The target is a lysozyme inhibitor LprI family protein from Asaia.

Target sequence: MKKIVRQFAIAVLCGISPCAHAQRMNEDEPLMAACRSQDGQMGQAGTYDCFEKVRRQEDAALNRDYQRIITLFQRSDQPRLNDRDALRQAERAWLVYRDQLCHAEYGLYDGGTAGPLEHVACLAALTRRHHEDLLAGYGWLLTKFEVP

Starting minibinder: MSEILKILSELPDFHNVDGWSDEELRDAIRKLAAVPGQSAESVEAVYRSGGRGAANIPSFGLALRLFDELERRAA

Here is the predicted structure of the unmutated complex.
Amino acid sequence: MKKIVRQFAIAVLCGISPCAHAQRMNEDEPLMAACRSQDGQMGQAGTYDCFEKVRRQEDAALNRDYQRIITLFQRSDQPRLNDRDALRQAERAWLVYRDQLCHAEYGLYDGGTAGPLEHVACLAALTRRHHEDLLAGYGWLLTKFEVP
Amino acid sequence: MSEILKILSELPDFHNVDGWSDEELRDAIRKLAAVPGQSAESVEAVYRSGGRGAANIPSFGLALRLFDELERRAA
Repeated sequence: MKKIVRQFAIAVLCGISPCAHAQRMNEDEPLMAACRSQDGQMGQAGTYDCFEKVRRQEDAALNRDYQRIITLFQRSDQPRLNDRDALRQAERAWLVYRDQLCHAEYGLYDGGTAGPLEHVACLAALTRRHHEDLLAGYGWLLTKFEVP
Repeated sequence: MSEILKILSELPDFHNVDGWSDEELRDAIRKLAAVPGQSAESVEAVYRSGGRGAANIPSFGLALRLFDELERRAA
């Protein structure tokens, strides 16, 4: 309740910058904000390259932790191949979901010069969110069973 | 959409593309380029331009993963 009321007040004061969190994926703002703060020095092409670096970092982080979990499921002393296969199927479906959602969302900005930036931001944000979801569901396996 | 899922079902685990051969990576890119509405030239051009035109490539996030790995190997 207090958070919602405070957000309304900020939106009224900002008028021009729509506190339209609907334009940005909520959880990617800190990393993308750093890129946006340097836009005057990098130009729009440089800002895109900065966003693309974030996307690559989020993708690598997801893939790394996914492979760690898959490796645990494939251990010969305690194989869990049905759990492995279920996770693989979920990840394949999520990849298609991410790409299709970002494609569909980008279509709303058809012809806009911000389209490429918003598309890469969408990919990065959904990838980070999925990585958080993966760890929320499976991360305890890494803490409990993985040995350095 | 169903074509992309069909392609993914025919590939090794896409989350470990770092373990694929160069031929497997290029074959996957060719398969994605064969999705209706795309071509090998259009997908690679969008990748090389830093994503200009990505809205015309619904599978672009997947293609990025494949091209990123090829570039990592070339470095």

None of these binders has been made or assayed, so every structure and binding effect is a prediction.

The first mutant combines D13L and N16T. In the starting design, which serves as the reference, binder D13 forms a salt bridge with target R88, and binder N16 rests against target Q67. Predicted affinity falls, and the mutant cannot be placed reliably on the target. Losing the charge pair may contribute, since leucine cannot replace it.

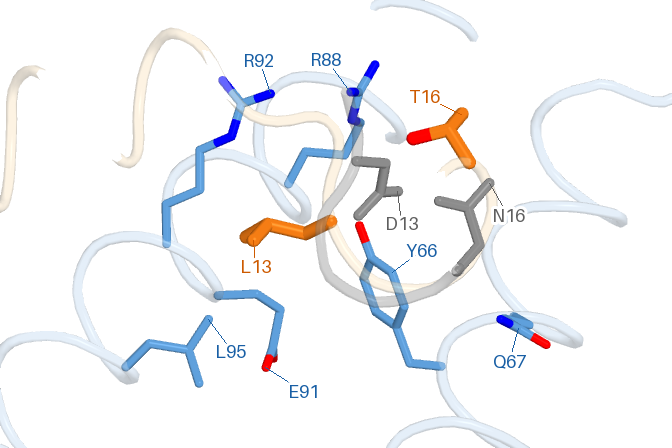
D13L and N16T near target Q67 and R88, with old side chains gray, new ones orange and target residues blue. Dashes in these pictures mark polar contacts in a single prediction; the description keeps to bonds found in a majority of the models.

V17L alters a binder loop residue with no lasting contact, while L62E replaces a helix 4 leucine that lies against target L95 and hydrogen-bonds through its backbone to target D99. Predicted binding is weaker, with no dependable pose. A glutamate would plausibly suit neither the nonpolar L95 nor the acidic D99.

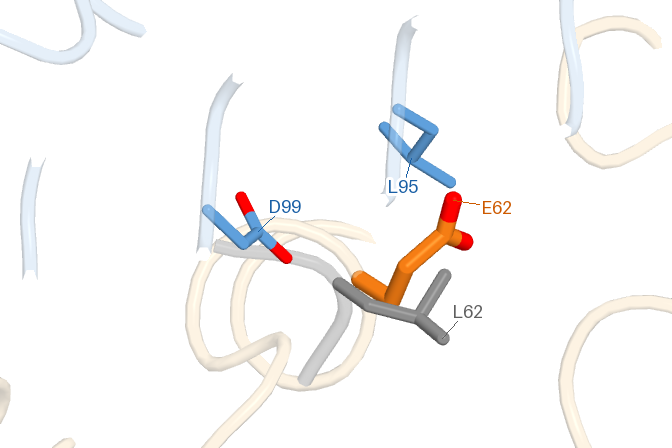
L62E laid onto the reference pose, beside target L95 and D99.

The next mutant pairs L5K, in helix 1 against target V96, with R52H, at a loop position that grazes target P116. The pair is predicted to be harmful and leaves the binding mode uncertain. Lysine may be a poor substitute at a hydrophobic contact.

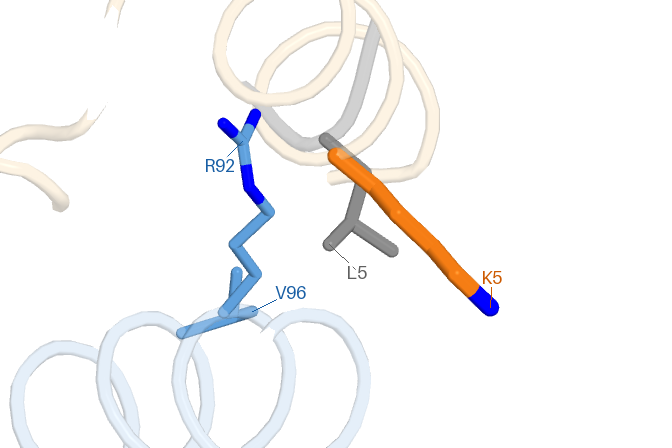
L5K with target R92 and V96.

H15F, Y47D and P58H come together. Binder H15 nestles among target L62, N63, Y66 and E91, hydrogen-bonding to N63 and E91. Binder Y47 skims target R56, and binder P58 leans on target H103. Predicted affinity decreases, and no credible complex emerges. Phenylalanine cannot make the histidine's hydrogen bonds, which is one possible cause.

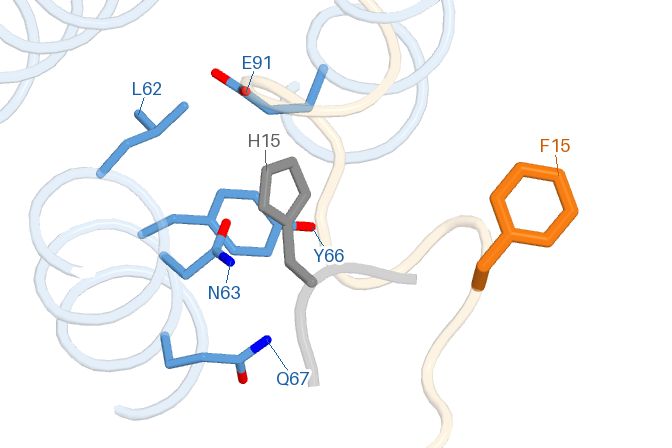
H15F superimposed on the reference pose, among target L62, N63, Y66 and E91.

L8R replaces a helix 1 residue whose backbone hydrogen-bonds to target R92, and I57M a loop residue marginally touching target H103. Predicted binding weakens, and the pose is unresolved. The backbone bond needs no particular side chain, but a second arginine so near R92 could be repelled.

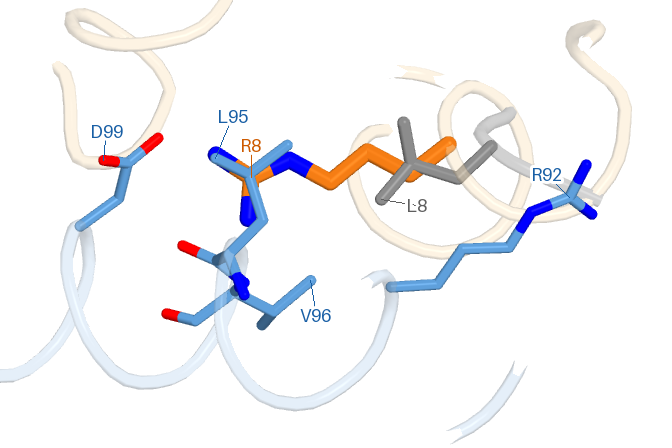
L8R laid onto the reference pose, near target R92, L95 and V96.

In D13Q, S59K and F60H, the old residues respectively pair with target R88, brush target D99 and sit against target H119. Predicted affinity drops, without a trustworthy placement. The loss of a salt bridge or of the nonpolar phenyl ring could each be responsible.

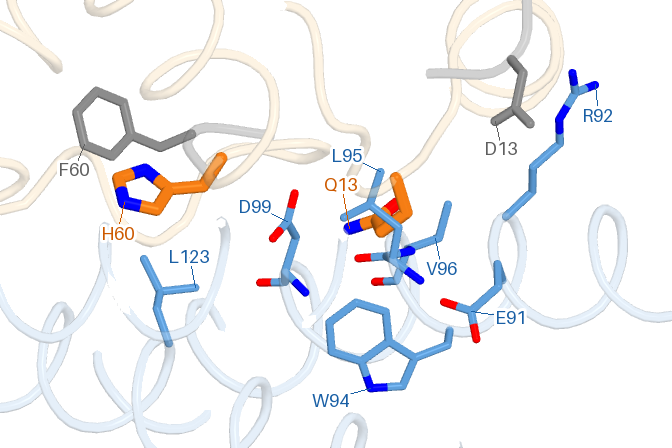
D13Q and F60H on the reference pose, with target residues including R92, D99 and L123.

I4F enlarges a binder residue touching target V96, and L62P replaces the leucine that meets target L95 and D99. These changes are predicted to be harmful, and the docking is unreliable. Like glutamate, proline removes the leucine's fit against L95, and it also lacks a backbone NH to offer D99.

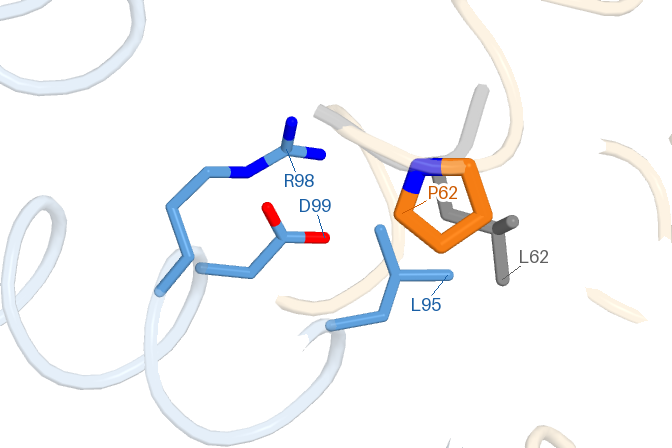
L62P overlaid on the reference pose, beside target L95, R98 and D99.

G51F and G61R replace two binder glycines, the former just reaching target Y48 and P116, the latter target R98, D99 and L123. Predicted binding is weaker, and no pose is convincing. There may be too little room for such large side chains.

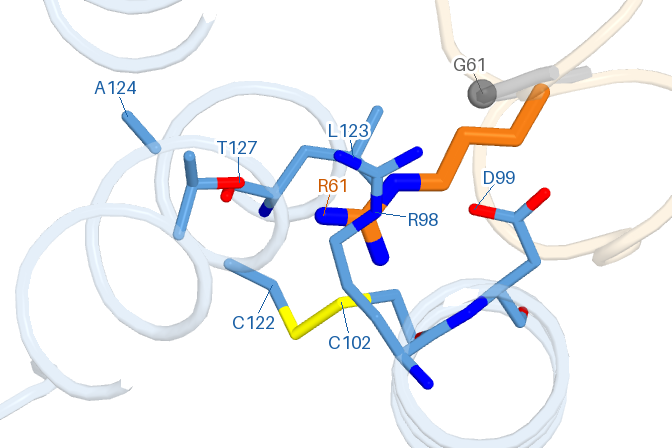
G61R laid onto the reference pose, near target R98, D99 and L123.

E24Q changes a helix 2 residue without steady contact, and G50R a loop glycine whose backbone hydrogen-bonds to target Y48. Predicted affinity rises sharply, and this mutant becomes the reference. Binder R50 forms a salt bridge with target D49, hydrogen-bonds to the backbone of A45, and lies along A45, Y48 and D49. Elsewhere, binder L5 gains contact with target R92 as binder L8 loses its bond to it. Since Q24 still makes no steady contact, the arginine is the likelier cause, though it is not tried alone.

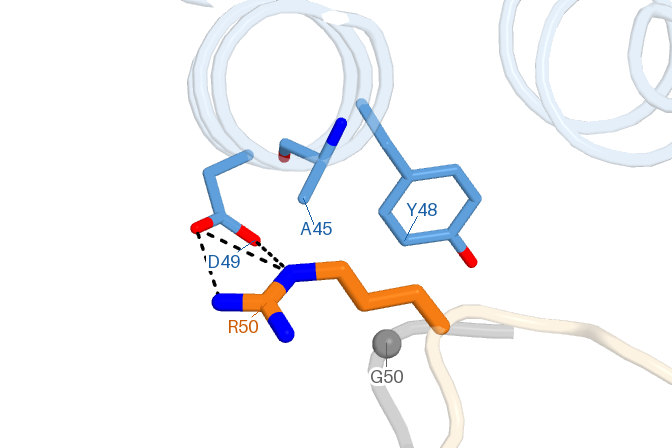
G50R with target A45, Y48 and D49.

L8Y and L64P replace binder leucines, the first now resting on target R92 and L95, the second on target R55. Predicted affinity falls steeply, with no reliable pose. Tyrosine may fit the leucine's space poorly, and proline probably disrupts helix 4.

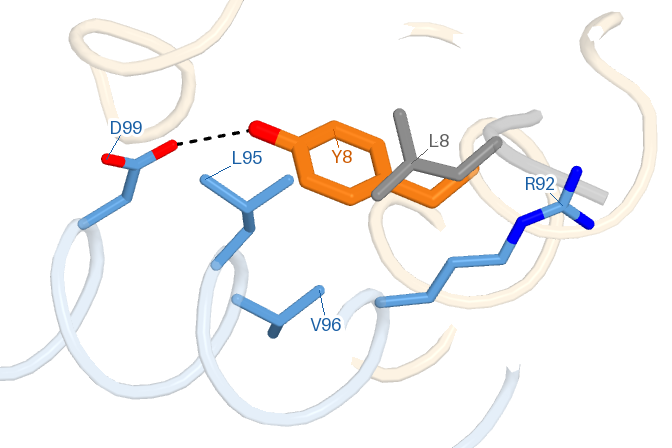
L8Y near target R92, L95 and V96.

F14P and A54S alter two binder loop positions, where F14 now only grazes target L95 and A54 sits against target Y106. The pair is predicted to be helpful and is carried forward. P14 settles against target R92 and L95, while S54 draws back from Y106. Binder L8 regains its bond to R92 but leaves L95, binder H15 and N16 reach target W94 and Q67 respectively, and binder R50 loses some packing. Proline may stiffen the loop in a favorable shape, although the serine could also contribute.

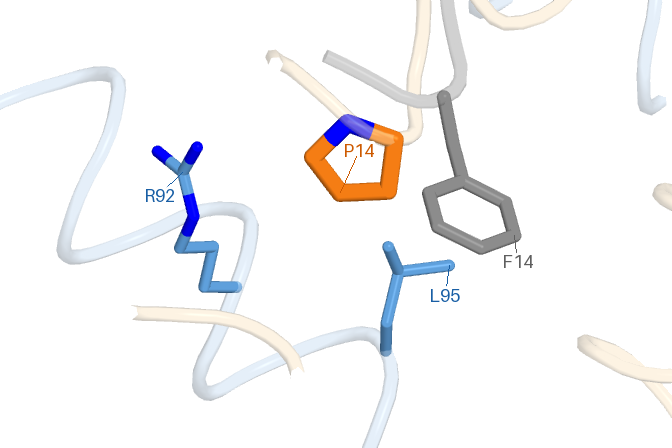
F14P with target R92 and L95.

The following mutant carries S9Q and R52Q. Binder S9 lightly touches target R92, and binder R52 by now lies against target Y48 and forms a salt bridge with D49. Predicted binding is stronger, making this the new reference. Q9 only brushes target Q89 and R92, and Q52 only P116. Binder R50 recovers its packing with target A45, binder D13 shifts from target Y66 to Q67, and the backbone of binder H15 bonds to target N63. A gain despite a lost salt bridge suggests that one arginine suffices at D49.

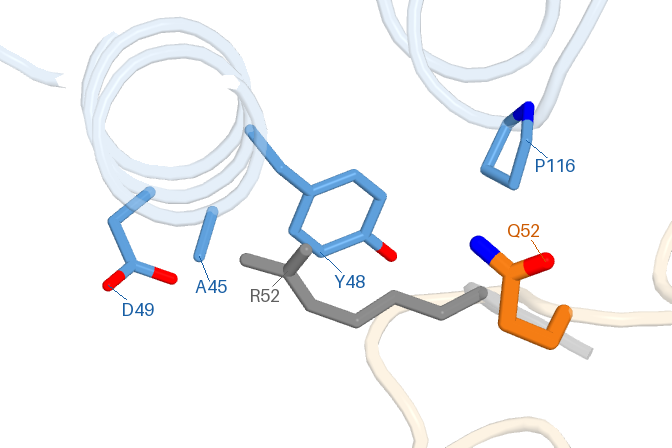
R52Q with target Y48, D49 and P116.

N16D, S39T and S59A affect binder loop residues with little contact: N16 skims target Q67, S59 skims target D99, and S39 has no steady partner. Predicted affinity increases, and all three changes join the reference. The new residues are just as peripheral. Binder D13 returns its hydrogen bond to target Y66, and binder H15 trades its backbone bond to target N63 for packing. These small shifts do not explain the gain.

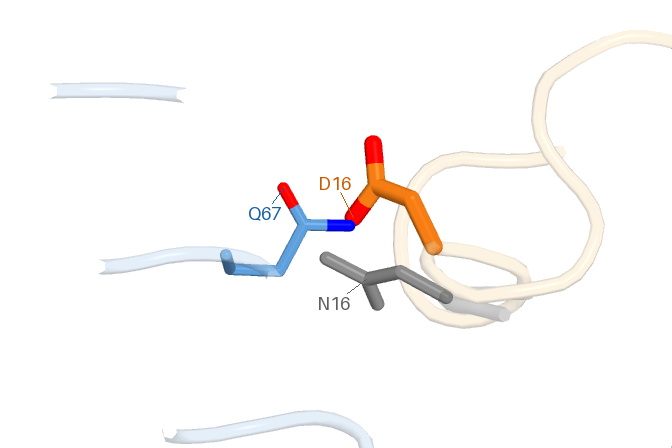
N16D beside target Q67.

L5A shortens the binder leucine lying against target R92 and V96, and Y47F removes the hydroxyl from a tyrosine that grazes target R56. Predicted binding is much weaker. A5 scarcely reaches V96, and F47 has no steady contact. Binder P14 loses target R92 and binder H15 its bond to target E91, although binder E71 gains a salt bridge with R56. Taken with the L5K mutant, this suggests that position 5 needs a sizeable hydrophobic side chain.

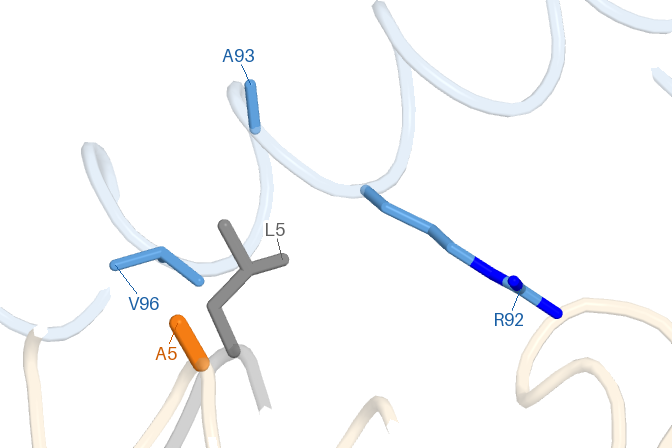
L5A with target R92, A93 and V96.

S54A and G61S come next. In the reference, binder S54 hydrogen-bonds to target H119, and the backbone of binder G61 to target D99. The combination is predicted to be very harmful. A54 returns to target Y106, while S61 bonds to D99 and touches target L123. However, the backbone bonds from binder A55 to target H103 and from binder L62 to D99 disappear, as does the contact of binder I4 with target V96. Even a small side chain at 61 may push the binder away, in keeping with the G61R mutant, but the missing hydroxyl at 54 could matter too.

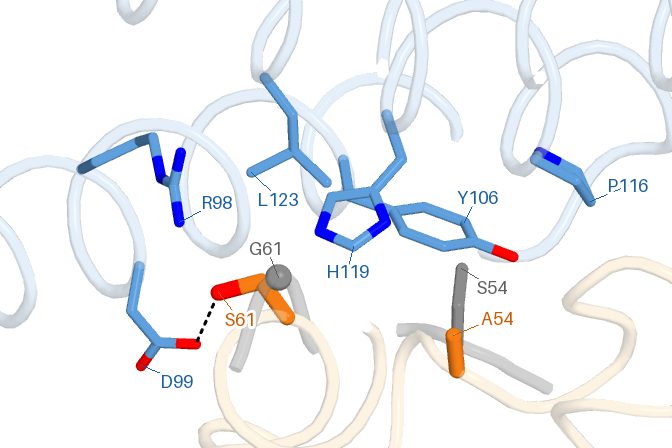
G61S and S54A near target D99, Y106, H119 and L123.

R50V and D68S replace two charged binder residues. R50 engages target A45, Y48 and D49, while D68 forms salt bridges with target R55 and R56 despite the nearby acidic E52. Predicted affinity decreases greatly, and the complex cannot be modelled with confidence. Removing charge pairs at both sites is the probable reason.

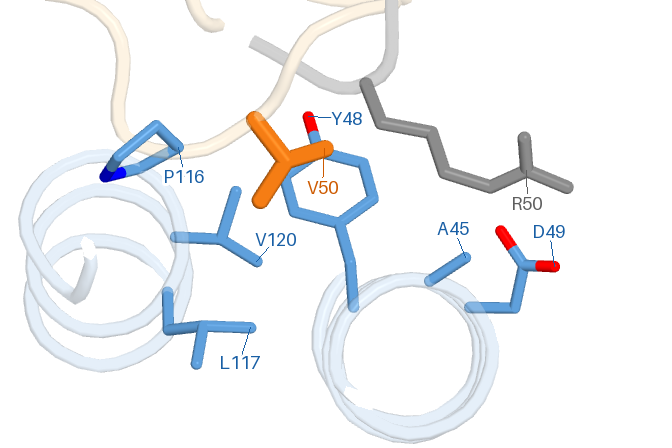
R50V placed on the reference pose, near target A45, Y48 and D49.

L8Q, I57L and L64F are combined. Binder L8 bonds through its backbone to target R92, binder I57 brushes target H103 and H119, and binder L64 rests on target E52 and R55. Predicted affinity falls by a large margin. Q8 adds a bond to the R92 backbone and packing against R92 and V96, while L57 and F64 keep their predecessors' partners. Binder F60 gains target V120 and L123, whereas binder L5 loses R92 and binder H15 loses target L62. The contacts offer no clear explanation, and added contacts evidently need not strengthen predicted binding.

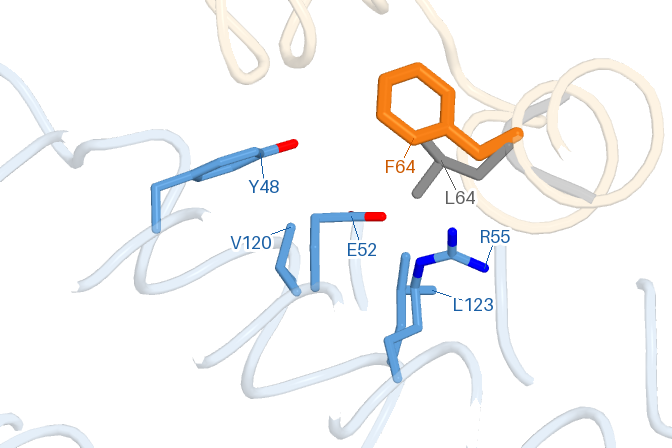
L64F with target E52, R55 and neighboring residues.

The best design overall carries S9Q, F14P, N16D, E24Q, S39T, G50R, R52Q, A54S and S59A. Its modelled interface is confident, and its predicted binding is far stronger than at the start.

Final sequence: MSEILKILQELPDPHDVDGWSDEQLRDAIRKLAAVPGQTAESVEAVYRSRGQGSANIPAFGLALRLFDELERRAA

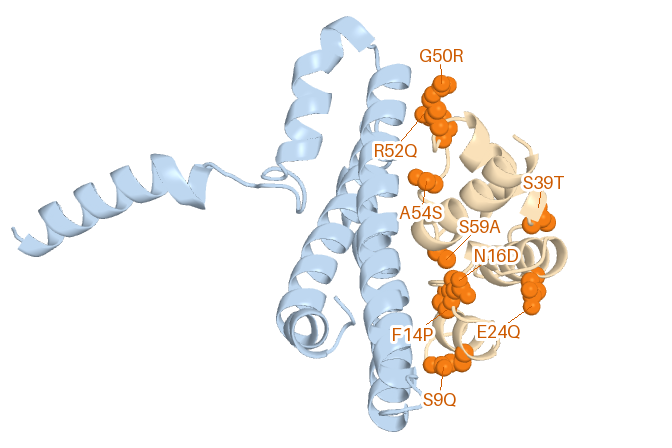
The final complex, with the target pale blue, the binder pale orange and side chains that differ from the start as orange spheres.

The predictions favor a binder that matches this helical surface patch by patch, though no change was tried alone. Around target R92, L95 and V96, they favor nonpolar binder residues: I4, L5, L8, P14 and L62. Binder H15 supplies a ring that can hydrogen-bond to target N63 and E91, with binder D13 bonding to Y66. Charges are best paired, with binder R50 at target D49, binder R65 at target D59, and binder D68 at target R55 and R56, beside the aliphatic binder L64. Near target D99, H103 and H119, the favored arrangement is glycine at 61, backbone bonds from 55, 61 and 62, packing from P58 and F60, and a small hydroxyl-bearing residue at 54.

The predictions argue against charging or shrinking the hydrophobic contacts, replacing L8, putting proline in helix 4, adding a side chain at 61, and stripping the polar groups from 13, 15, 50 or 68.